The target is a DUF2470 domain-containing protein from Microbispora.

Target sequence: MAERMVRHVNESHSGQLREAAERLTGEPAPEVWLWELDRYGATLRPGPGHLVRVPWPAPVATPAALERALACLLSA

Starting antibody Fv, with heavy (HC) and light (LC) chains each numbered sequentially: VH: EVQLVESGAEVKKPGSSVKVSCKASGGSFSDHSFSWVRQAPGQGLEWMGGIVPIYDIANYAQKFQGRVTITADRSTSTVYMELSGLRSEDTAVYYCARGEPNLEEAYFDLWGRGTLVTVSS VL: QSVLTQPPSASGTPGQRVTISCSGSSSNIGRMKVYWYQQLPGTAPKLLIYRNNKRPSGVPDRFSGSKSGTSASLAISGLRSEDEADYYCATLDDSTYATVFGGGTKLTVL

A model of the two together, with the target as the first chain:
């Protein structure tokens, strides 16, 4: 399930992902990648050798909650 | 040309269920999200839940959890909403609305005309 | 009660500028992008403003949106009689993961 969301975001929402990474780090992130997604948070890769972990406020229990949590990260 | 077409108006008795359909035509289906938003007479808009057909994941507002089921049929480009245990307070116009999965979840760029569901004894 | 608070009504005369407020919290407007919908009498809602301040194609530039802190505002300049409608703000709430709407504002053009 998370694998489909990671693929979709990387293929379809790369601009929003870049905006999120730049907001979180304060640095340009033109080659950003959503690296992993799980019930505890998301991992962004703004560039080679650099990972940024974003925890959810609380662990998410369902795929539906995960989808909404990711939406919150990308829509902020 | 791109349209959401909902099923027709319904009159239901208290305690029964209703299933409303929303067919997407003239555009893509699987890579969008679809929400159900209702509006009681003279009242505001209320988000009930939505679905992302490509993930086959439905989300529900807490108020409707346990009473509402939202499903999608990708082969017919149709979303369904079923609401059970109907009460008079459920009398409303039910809209389907198209959005974007994982992004802009309050972004609804296309709306159906709405379906009136009347719950009366 | 709606999660987002709007005045139940607003009014103006043709040519005036009117603003409609939308008050939320740190878990919604304070962190999330805001959207506005126009609902003309007897019709479905229509997207008016997205991502705080952007207009879809076909929406006149006399409609504008802004947000500050936990509040958002829709402004309508050069008010016209066809602007008489209900207006709703909407956003995502990151504490409940729900899409939430304001209670709506009925705009009357006098």
């Amino acid at each position: 399930m998370a694998e489909r969301m990671v693929r979709h975001v990387n293929e379809s929402h790369s601009g929003q992902l870049r905006e999120a990474a730049e907001r979180l780090t304060g640095e340009p992130a033109p080659e950003v990648w959503l690296w992993e997604l799980d019930r505890y948070g998301a991992t962004l890769r703004p560039g080679p050798g650099h990972l940024v972990r974003v925890p959810w406020p609380a662990p998410v229990a369902t795929p539906a909650a995960l989808e909404r949590a990711l939406a919150c990260l990308l829509s902020a | 040309e791109v349209q959401l077409v909902e099923s027709g108006a319904e009159v239901k008795k208290p305690g029964s269920s209703v299933k409303v359909s929303c067919k997407a035509s003239g555009g893509s289906f699987s890579d969008h999200s679809f929400s159900w938003v209702r509006q009681a007479p003279g009242q505001g808009l209320e988000w009930m839940g939505g679905i992302v057909p490509i993930y086959d994941i439905a989300n529900y507002a807490q108020k409707f959890q346990g009473r509402v089921t939202i499903t999608a049929d990708r082969s017919t480009s149709t979303v369904y909403m079923e609401l059970s245990g109907l009460r008079s307070e459920d009398t409303a116009v039910y809209y389907c609305a198209r959005g974007e999965p994982n992004l802009e979840e309050a972004y609804f760029d296309l709306w159906g005309r709405g379906t009136l569901v009347t719950v009366s004894s | 009660q709606s999660v987002l608070t709007q005045p139940p009504s607003a009014s103006g005369t043709p040519g005036q500028r009117v603003t409609i407020s939308c008050s939320g919290s740190s878990s919604n407007i304070g962190r999330m992008k805001v959207y506005w919908y126009q609902q003309l009498p007897g019709t479905a809602p229509k997207l008016l403003i997205y991502r705080n301040n952007k207009r879809p194609s076909g929406v006149p530039d006399r409609f504008s949106g802004s947000k500050s802190g936990t509040s958002a505002s829709l402004a309508i300049s050069g008010l016209r009689s066809e602007d008489e409608a209900d207006y709703y703000c909407a956003t995502l709430d990151d504490s409940t993961y729900a899409t939430v709407f304001g209670g709506g504002t009925k705009l009357t053009v006098l």

Every structure and binding effect described here is computed rather than measured.

Were the binder to carry HC Y55->W, LC R51->L and LC Y97->W, how would it fare relative to the starting design?

Result: Likely far worse, so the start remains the current lead. In the start, HC Y55 lies against target R4, M5, H8 and E67, LC R51 pairs with target E19, and LC Y97 covers a patch around target R68. The candidate cannot be placed reliably, so no single substitution can be blamed.

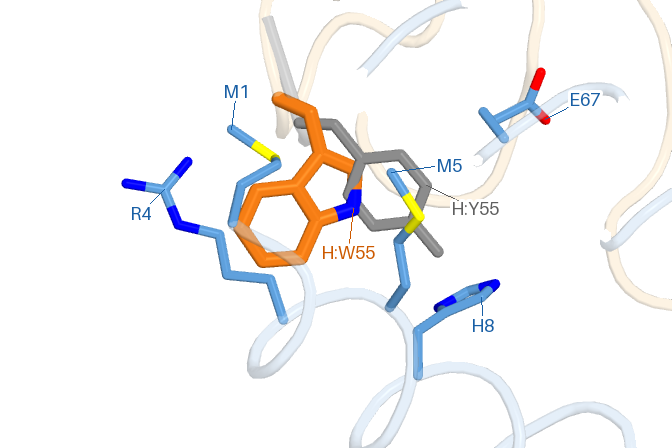
HC Y55->W is overlaid on the earlier pose, with the old side chain gray, the new one orange, and target M1, R4, M5, H8 and E67 blue. The close-ups each come from a single predicted structure, whose polar contacts are dashed; some don't hold up in repeat predictions, and the text doesn't count them.

Is the candidate with HC I57->V and HC L103->F predicted to bind more strongly than the current lead?

Result: Yes, stronger in the prediction, and both substitutions are kept. The smaller valine still meets target M1, P63 and A64 and adds E67. The phenylalanine stays against target H13 and Q16 but leaves L74. These modest shifts do not clearly explain the gain.

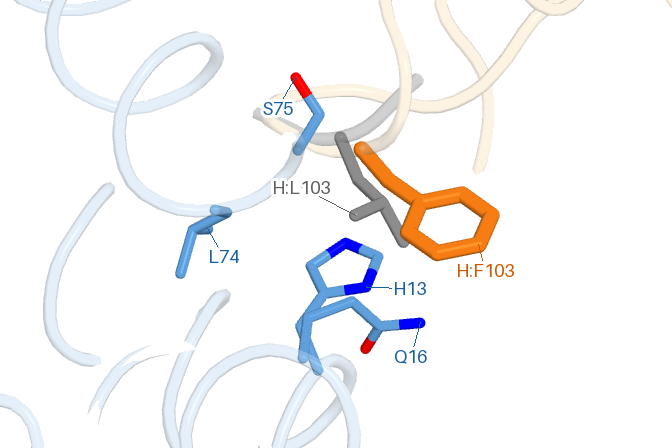
HC L103->F is shown with target H13, Q16, L74 and S75.

Do LC R31->M and LC R51->K together rate as positive, negative or null for affinity?

Result: Strongly negative, most likely. LC position 31 only grazes target A76 either way. Lysine keeps the charge at LC position 51 but loses the salt bridge to target E19, perhaps through shorter reach. HC P101 and N102 also lose packing against target H8, V9 and L70.

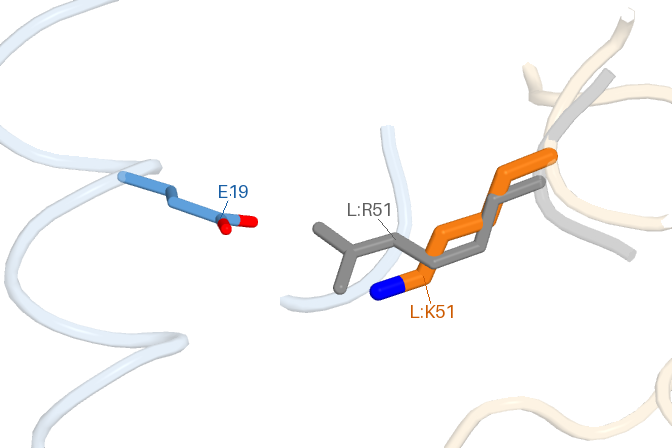
LC R51->K is shown with target E19.

Does combining HC P101->G, LC L92->T and LC Y97->F raise, lower or preserve binding?

Result: It sharply lowers predicted binding. Glycine gives up proline's contacts with target H8 and H13, and threonine loses most of leucine's packing on target A71 and C72. Phenylalanine still touches target R68 and C72, but loses V60, A69 and the backbone hydrogen bond to R68. Any of these losses could contribute.

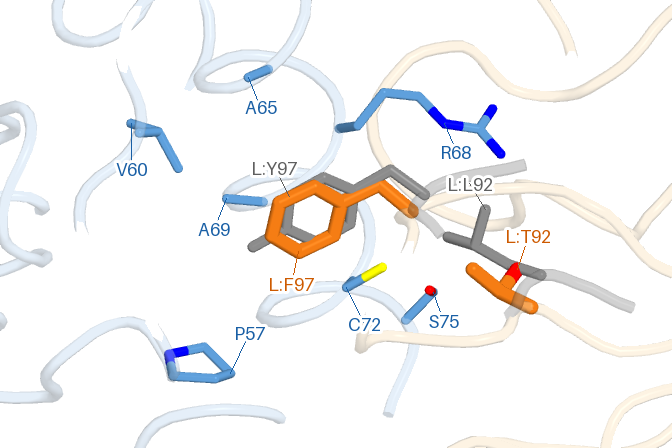
LC Y97->F and LC L92->T appear with target V60, R68, A69 and C72.

Should HC F103->I with LC Y97->S be considered a gain-of-binding candidate?

Result: No, it is predicted to lose binding heavily. Isoleucine keeps target H13 and Q16 and regains L74. Serine holds target R68 but no longer reaches V60, A69 or C72, which suggests, without proving, that the missing tyrosine ring is the larger cost.

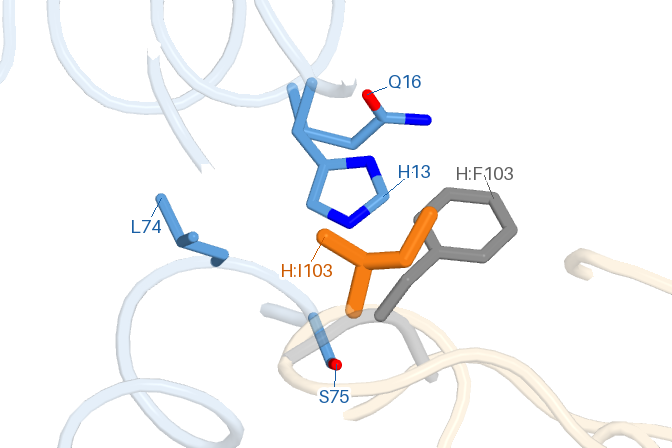
HC F103->I is shown with target H13, Q16, L74 and S75.

Were the binder to carry HC A58->L and LC Y97->S, how would it compare with the current lead?

Result: Likely far worse. HC A58 only brushes target A64 in the lead, whereas serine again removes the broad ring of LC Y97. That shared substitution is a plausible cause, but there is no dependable model of the new contacts.

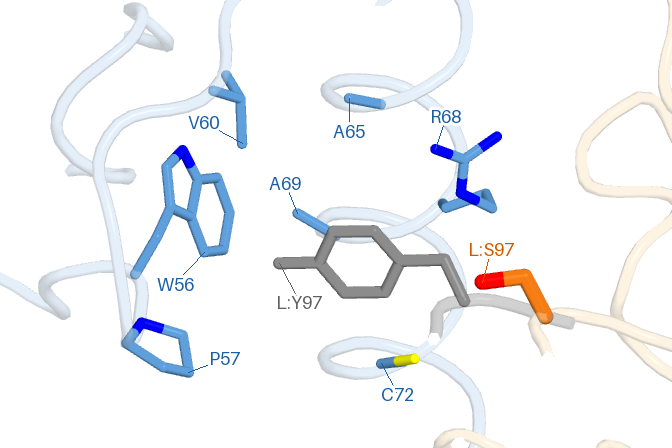
LC Y97->S appears with target V60, R68, A69 and C72.

Is the HC E105->Q candidate a stronger binder than the current lead?

Result: No, it is predicted to be weaker. The glutamate forms a salt bridge with target R68 while sitting near the like charge of target E67. Neutral glutamine hydrogen-bonds to both and keeps the packing on target R68 and A71. The salt bridge apparently outweighs the nearby repulsion.

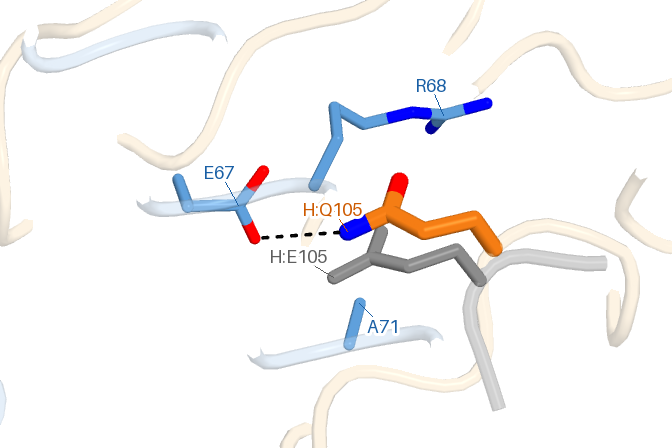
HC E105->Q is shown with target E67, R68 and A71.

Is pairing HC Y55->L with HC E105->Q positive, negative or null for affinity?

Result: Strongly negative, by prediction. Glutamine again forfeits the salt bridge, and leucine retains target M5 and H8 but loses R4 and E67. HC F103 picks up contacts while HC V57, P101 and N102 shed some. Leucine may be a poor substitute for a flat ring along this helix.

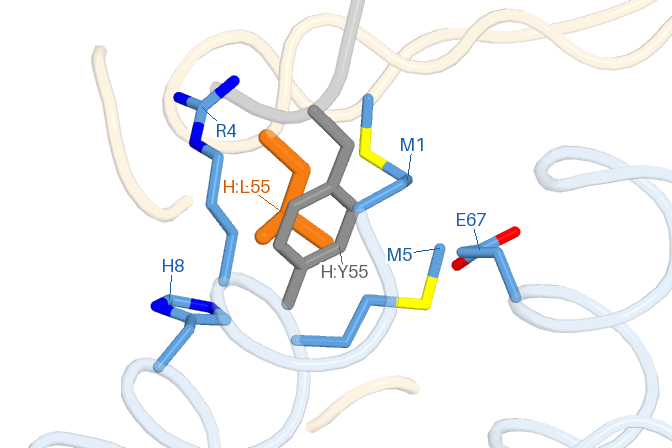
HC Y55->L appears with target M1, R4, M5, H8 and E67.

Does a candidate carrying HC V57->W, HC N102->F and LC Y97->E gain binding?

Result: No, a large loss is predicted. In the lead, HC V57 sits against target P63 and A64, HC N102 hydrogen-bonds to target E67, and LC Y97 covers a largely nonpolar patch. Added bulk or a poorly placed charge could be responsible, but the new pose is too uncertain to tell.

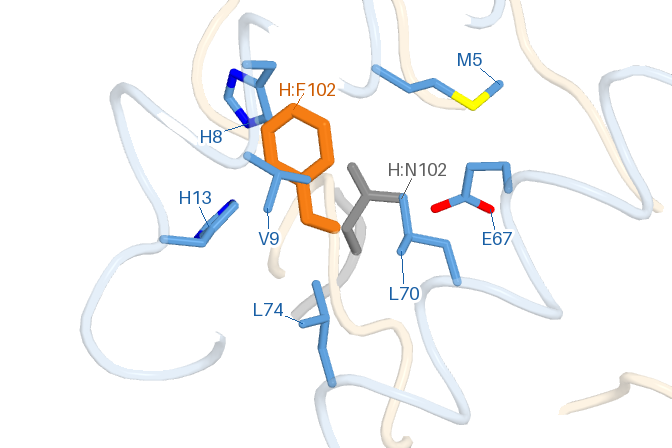
HC N102->F is overlaid on the earlier pose near target H8, V9, E67 and L70.

With HC Y55->M alone, is binding raised, lowered or preserved?

Result: Greatly lowered, in the prediction. A flexible chain replaces the ring that rests on target R4, M5, H8 and E67, and no reliable pose emerges. Together with the leucine candidate, this suggests that hydrophobic character alone is not enough here.

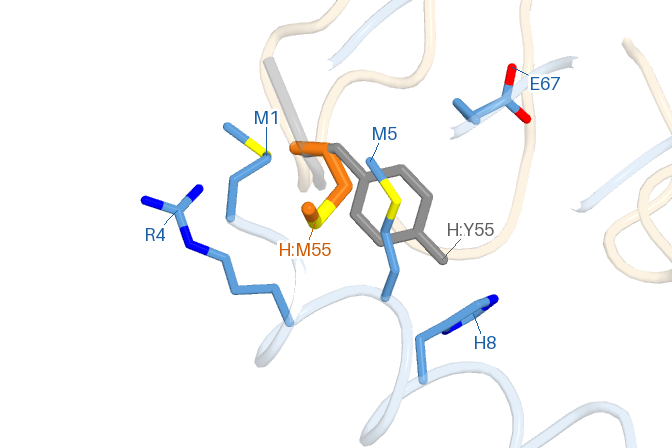
HC Y55->M is overlaid on the earlier pose near target R4, M5, H8 and E67.

Were the binder to carry HC N102->Y, how would it fare relative to the current lead?

Result: Likely far worse. Asparagine packs against target V9 and L70 and hydrogen-bonds to both the side chain and backbone of target E67. Tyrosine touches target H8, E67 and L70 but makes none of those bonds. New hydrogen bonds from HC Y55 and F103 apparently do not compensate.

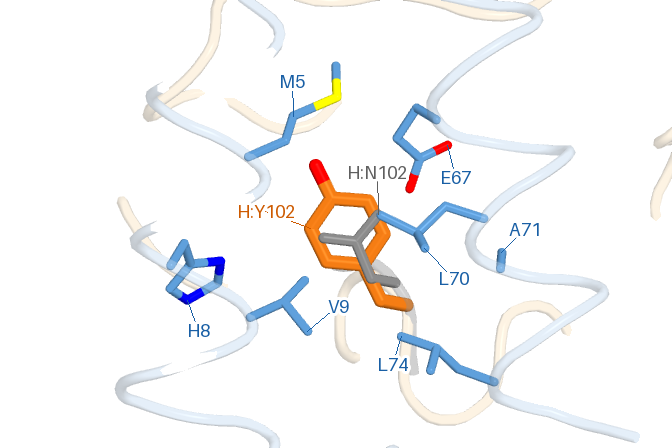
HC N102->Y is shown with target H8, V9, E67 and L70.

Is the candidate with HC Y55->F, HC P101->G and LC A98->D a stronger binder than the current lead?

Result: Yes, it is predicted to be stronger, and all three substitutions carry forward. HC F55 keeps a ring on target M5 and H8, trading R4 and E67 for M1. HC G101 only skims target H13, and LC position 98 stays at the fringe of target R68.

Nearby, HC N102 loses its packing on target V9 and its backbone bond to E67, while HC F103 gains target H8, V9 and L70. Glycine may free the loop to seat that ring on nonpolar surface. However, it also appears in an earlier losing combination, and no substitution here is tested alone.

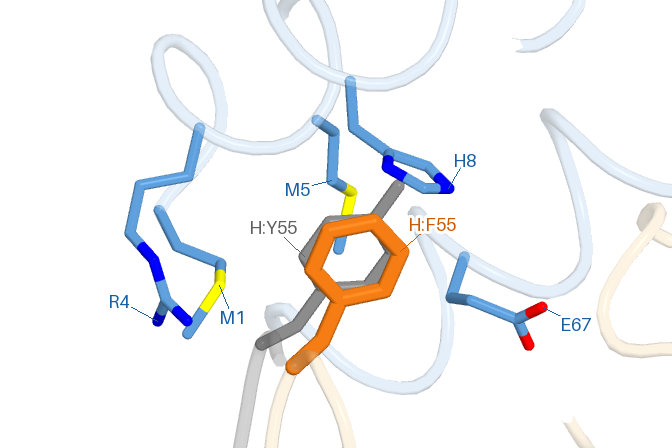
HC Y55->F appears with target M1, R4, M5, H8 and E67.

Do LC D93->Y and LC Y97->V rate as positive, negative or null for affinity?

Result: Strongly negative, most likely. LC position 93 loses its faint contact with target C72. Valine touches target A71 and C72 but abandons V60, R68 and A69. HC W47, V52 and V57 lose contacts as others form, suggesting a shift across the interface.

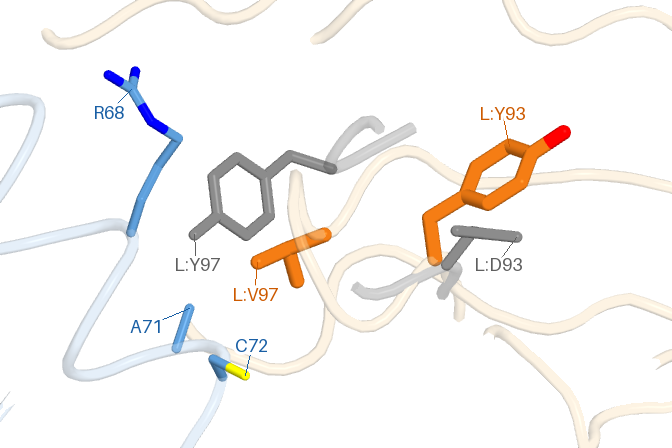
LC Y97->V and LC D93->Y appear with target R68, A71 and C72, with the old binder overlaid on the new pose.

Do HC V52->A, HC N102->Y and HC F103->L together raise, lower or preserve binding?

Result: They greatly lower predicted binding. Alanine loses valine's contact with target E67, and tyrosine exchanges a backbone hydrogen bond to target Q16 for packing on H8 and H13. Leucine keeps target H13, A71 and S75 but loses H8, V9, L70 and L74, plausibly a costly retreat from the nonpolar patch.

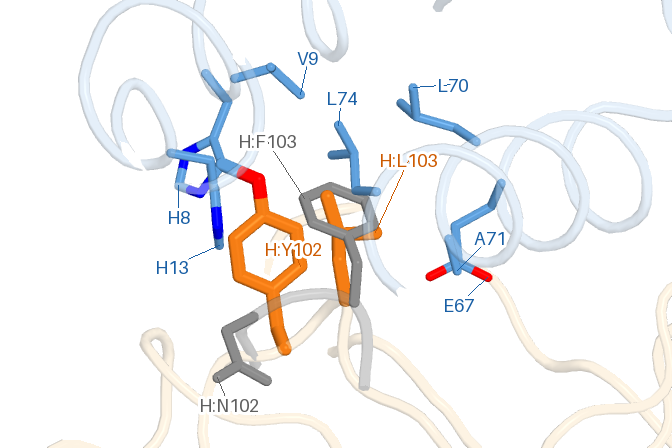
HC F103->L and HC N102->Y are shown with target H8, V9, H13, L70, A71 and L74.

Should HC F103->L on its own be considered a gain-of-binding substitution?

Result: No, predicted binding falls steeply. In the lead, the ring spans target H8, V9 and H13 on one side and L70, A71 and L74 on the other. Leucine yields no trustworthy pose. Although it is the starting residue, the rearranged loop now seems to depend on the larger aromatic side chain.

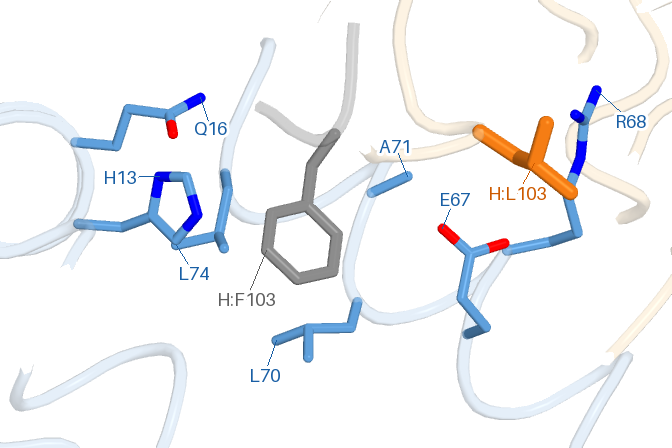
HC F103->L is overlaid on the earlier pose near target H13, L70, A71 and L74.

Were the binder to carry HC G101->E, how would it compare with the current lead?

Result: Likely better, and it becomes the current lead. Where glycine makes almost no contact, glutamate rests against target H8, hydrogen-bonds to both H8 and H13, and adds a backbone bond to H13. A carboxylate readily accepts hydrogen bonds from histidine, which probably explains the gain. HC F103 meanwhile gives up target H8 and picks up E67.

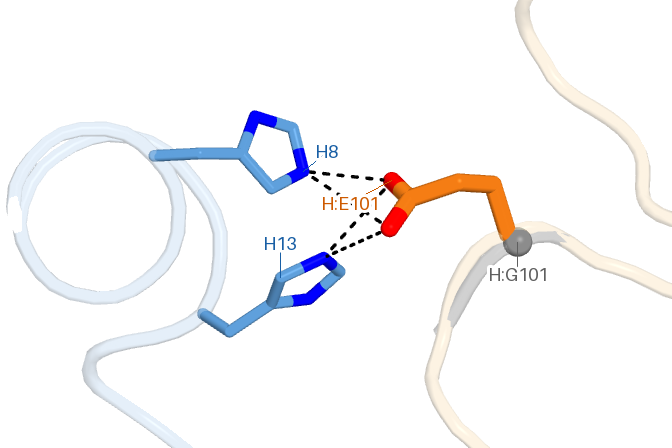
HC G101->E is shown with target H8 and H13.

Is the candidate with HC A58->Y, HC F103->L and LC D98->S a stronger binder than the current lead?

Result: No, it is predicted to be far weaker. HC position 58 and LC position 98 remain marginal contacts. Leucine keeps target E67, L70 and A71 but loses V9, H13, L74 and the backbone bond to S75, consistent with its poor showing alone. A new salt bridge between LC K33 and target E19 does not rescue it.

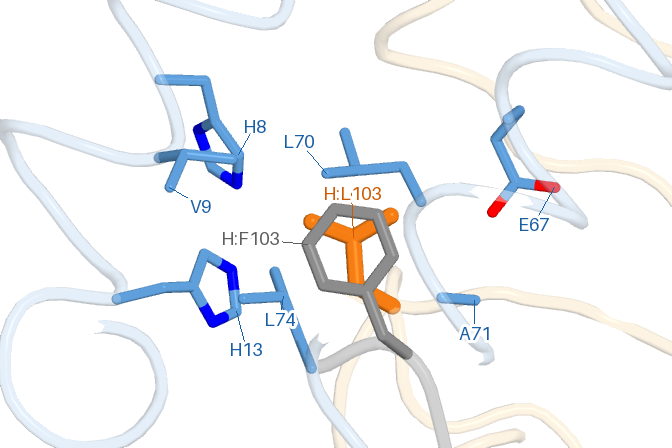
HC F103->L appears with target V9, H13, E67, L70, A71 and L74.

The best design overall carries HC Y55->F, HC I57->V, HC P101->E (by way of glycine), HC L103->F and LC A98->D. It has a confidently modelled interface and is predicted to bind far better than the start.

Final sequence: VH: EVQLVESGAEVKKPGSSVKVSCKASGGSFSDHSFSWVRQAPGQGLEWMGGIVPIFDVANYAQKFQGRVTITADRSTSTVYMELSGLRSEDTAVYYCARGEENFEEAYFDLWGRGTLVTVSS VL: QSVLTQPPSASGTPGQRVTISCSGSSSNIGRMKVYWYQQLPGTAPKLLIYRNNKRPSGVPDRFSGSKSGTSASLAISGLRSEDEADYYCATLDDSTYDTVFGGGTKLTVL

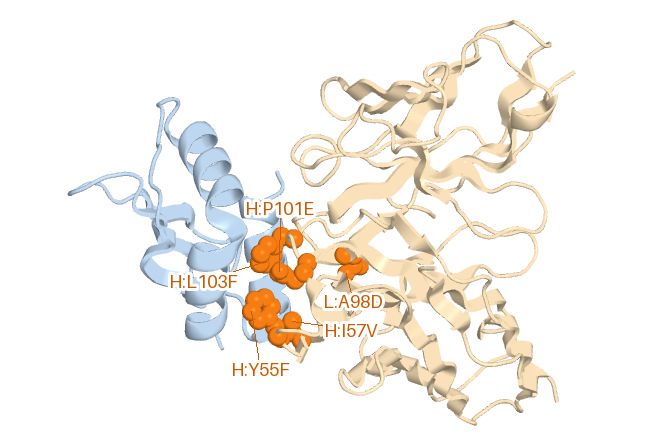
The whole final complex shows the target in pale blue and the binder in pale orange, with side chains that differ from the start as orange spheres.

Against this target, the predictions favor three aromatic anchors: phenylalanine at HC 103 across target V9, L70, A71 and L74, a phenyl ring at HC 55 against target M5 and H8, and tyrosine at LC 97 over target V60, R68, A69 and C72. They also favor glutamate at HC 101 for target H8 and H13, and at HC 105 for target R68. HC V57 and LC D98 accompany gains, but their own contributions are unknown.

The predictions disfavor leucine at HC 103 in the rearranged loop, methionine at HC 55, tyrosine in place of HC N102, and a neutral glutamine at HC 105. Every candidate replacing LC Y97 also fares far worse, though always alongside other substitutions.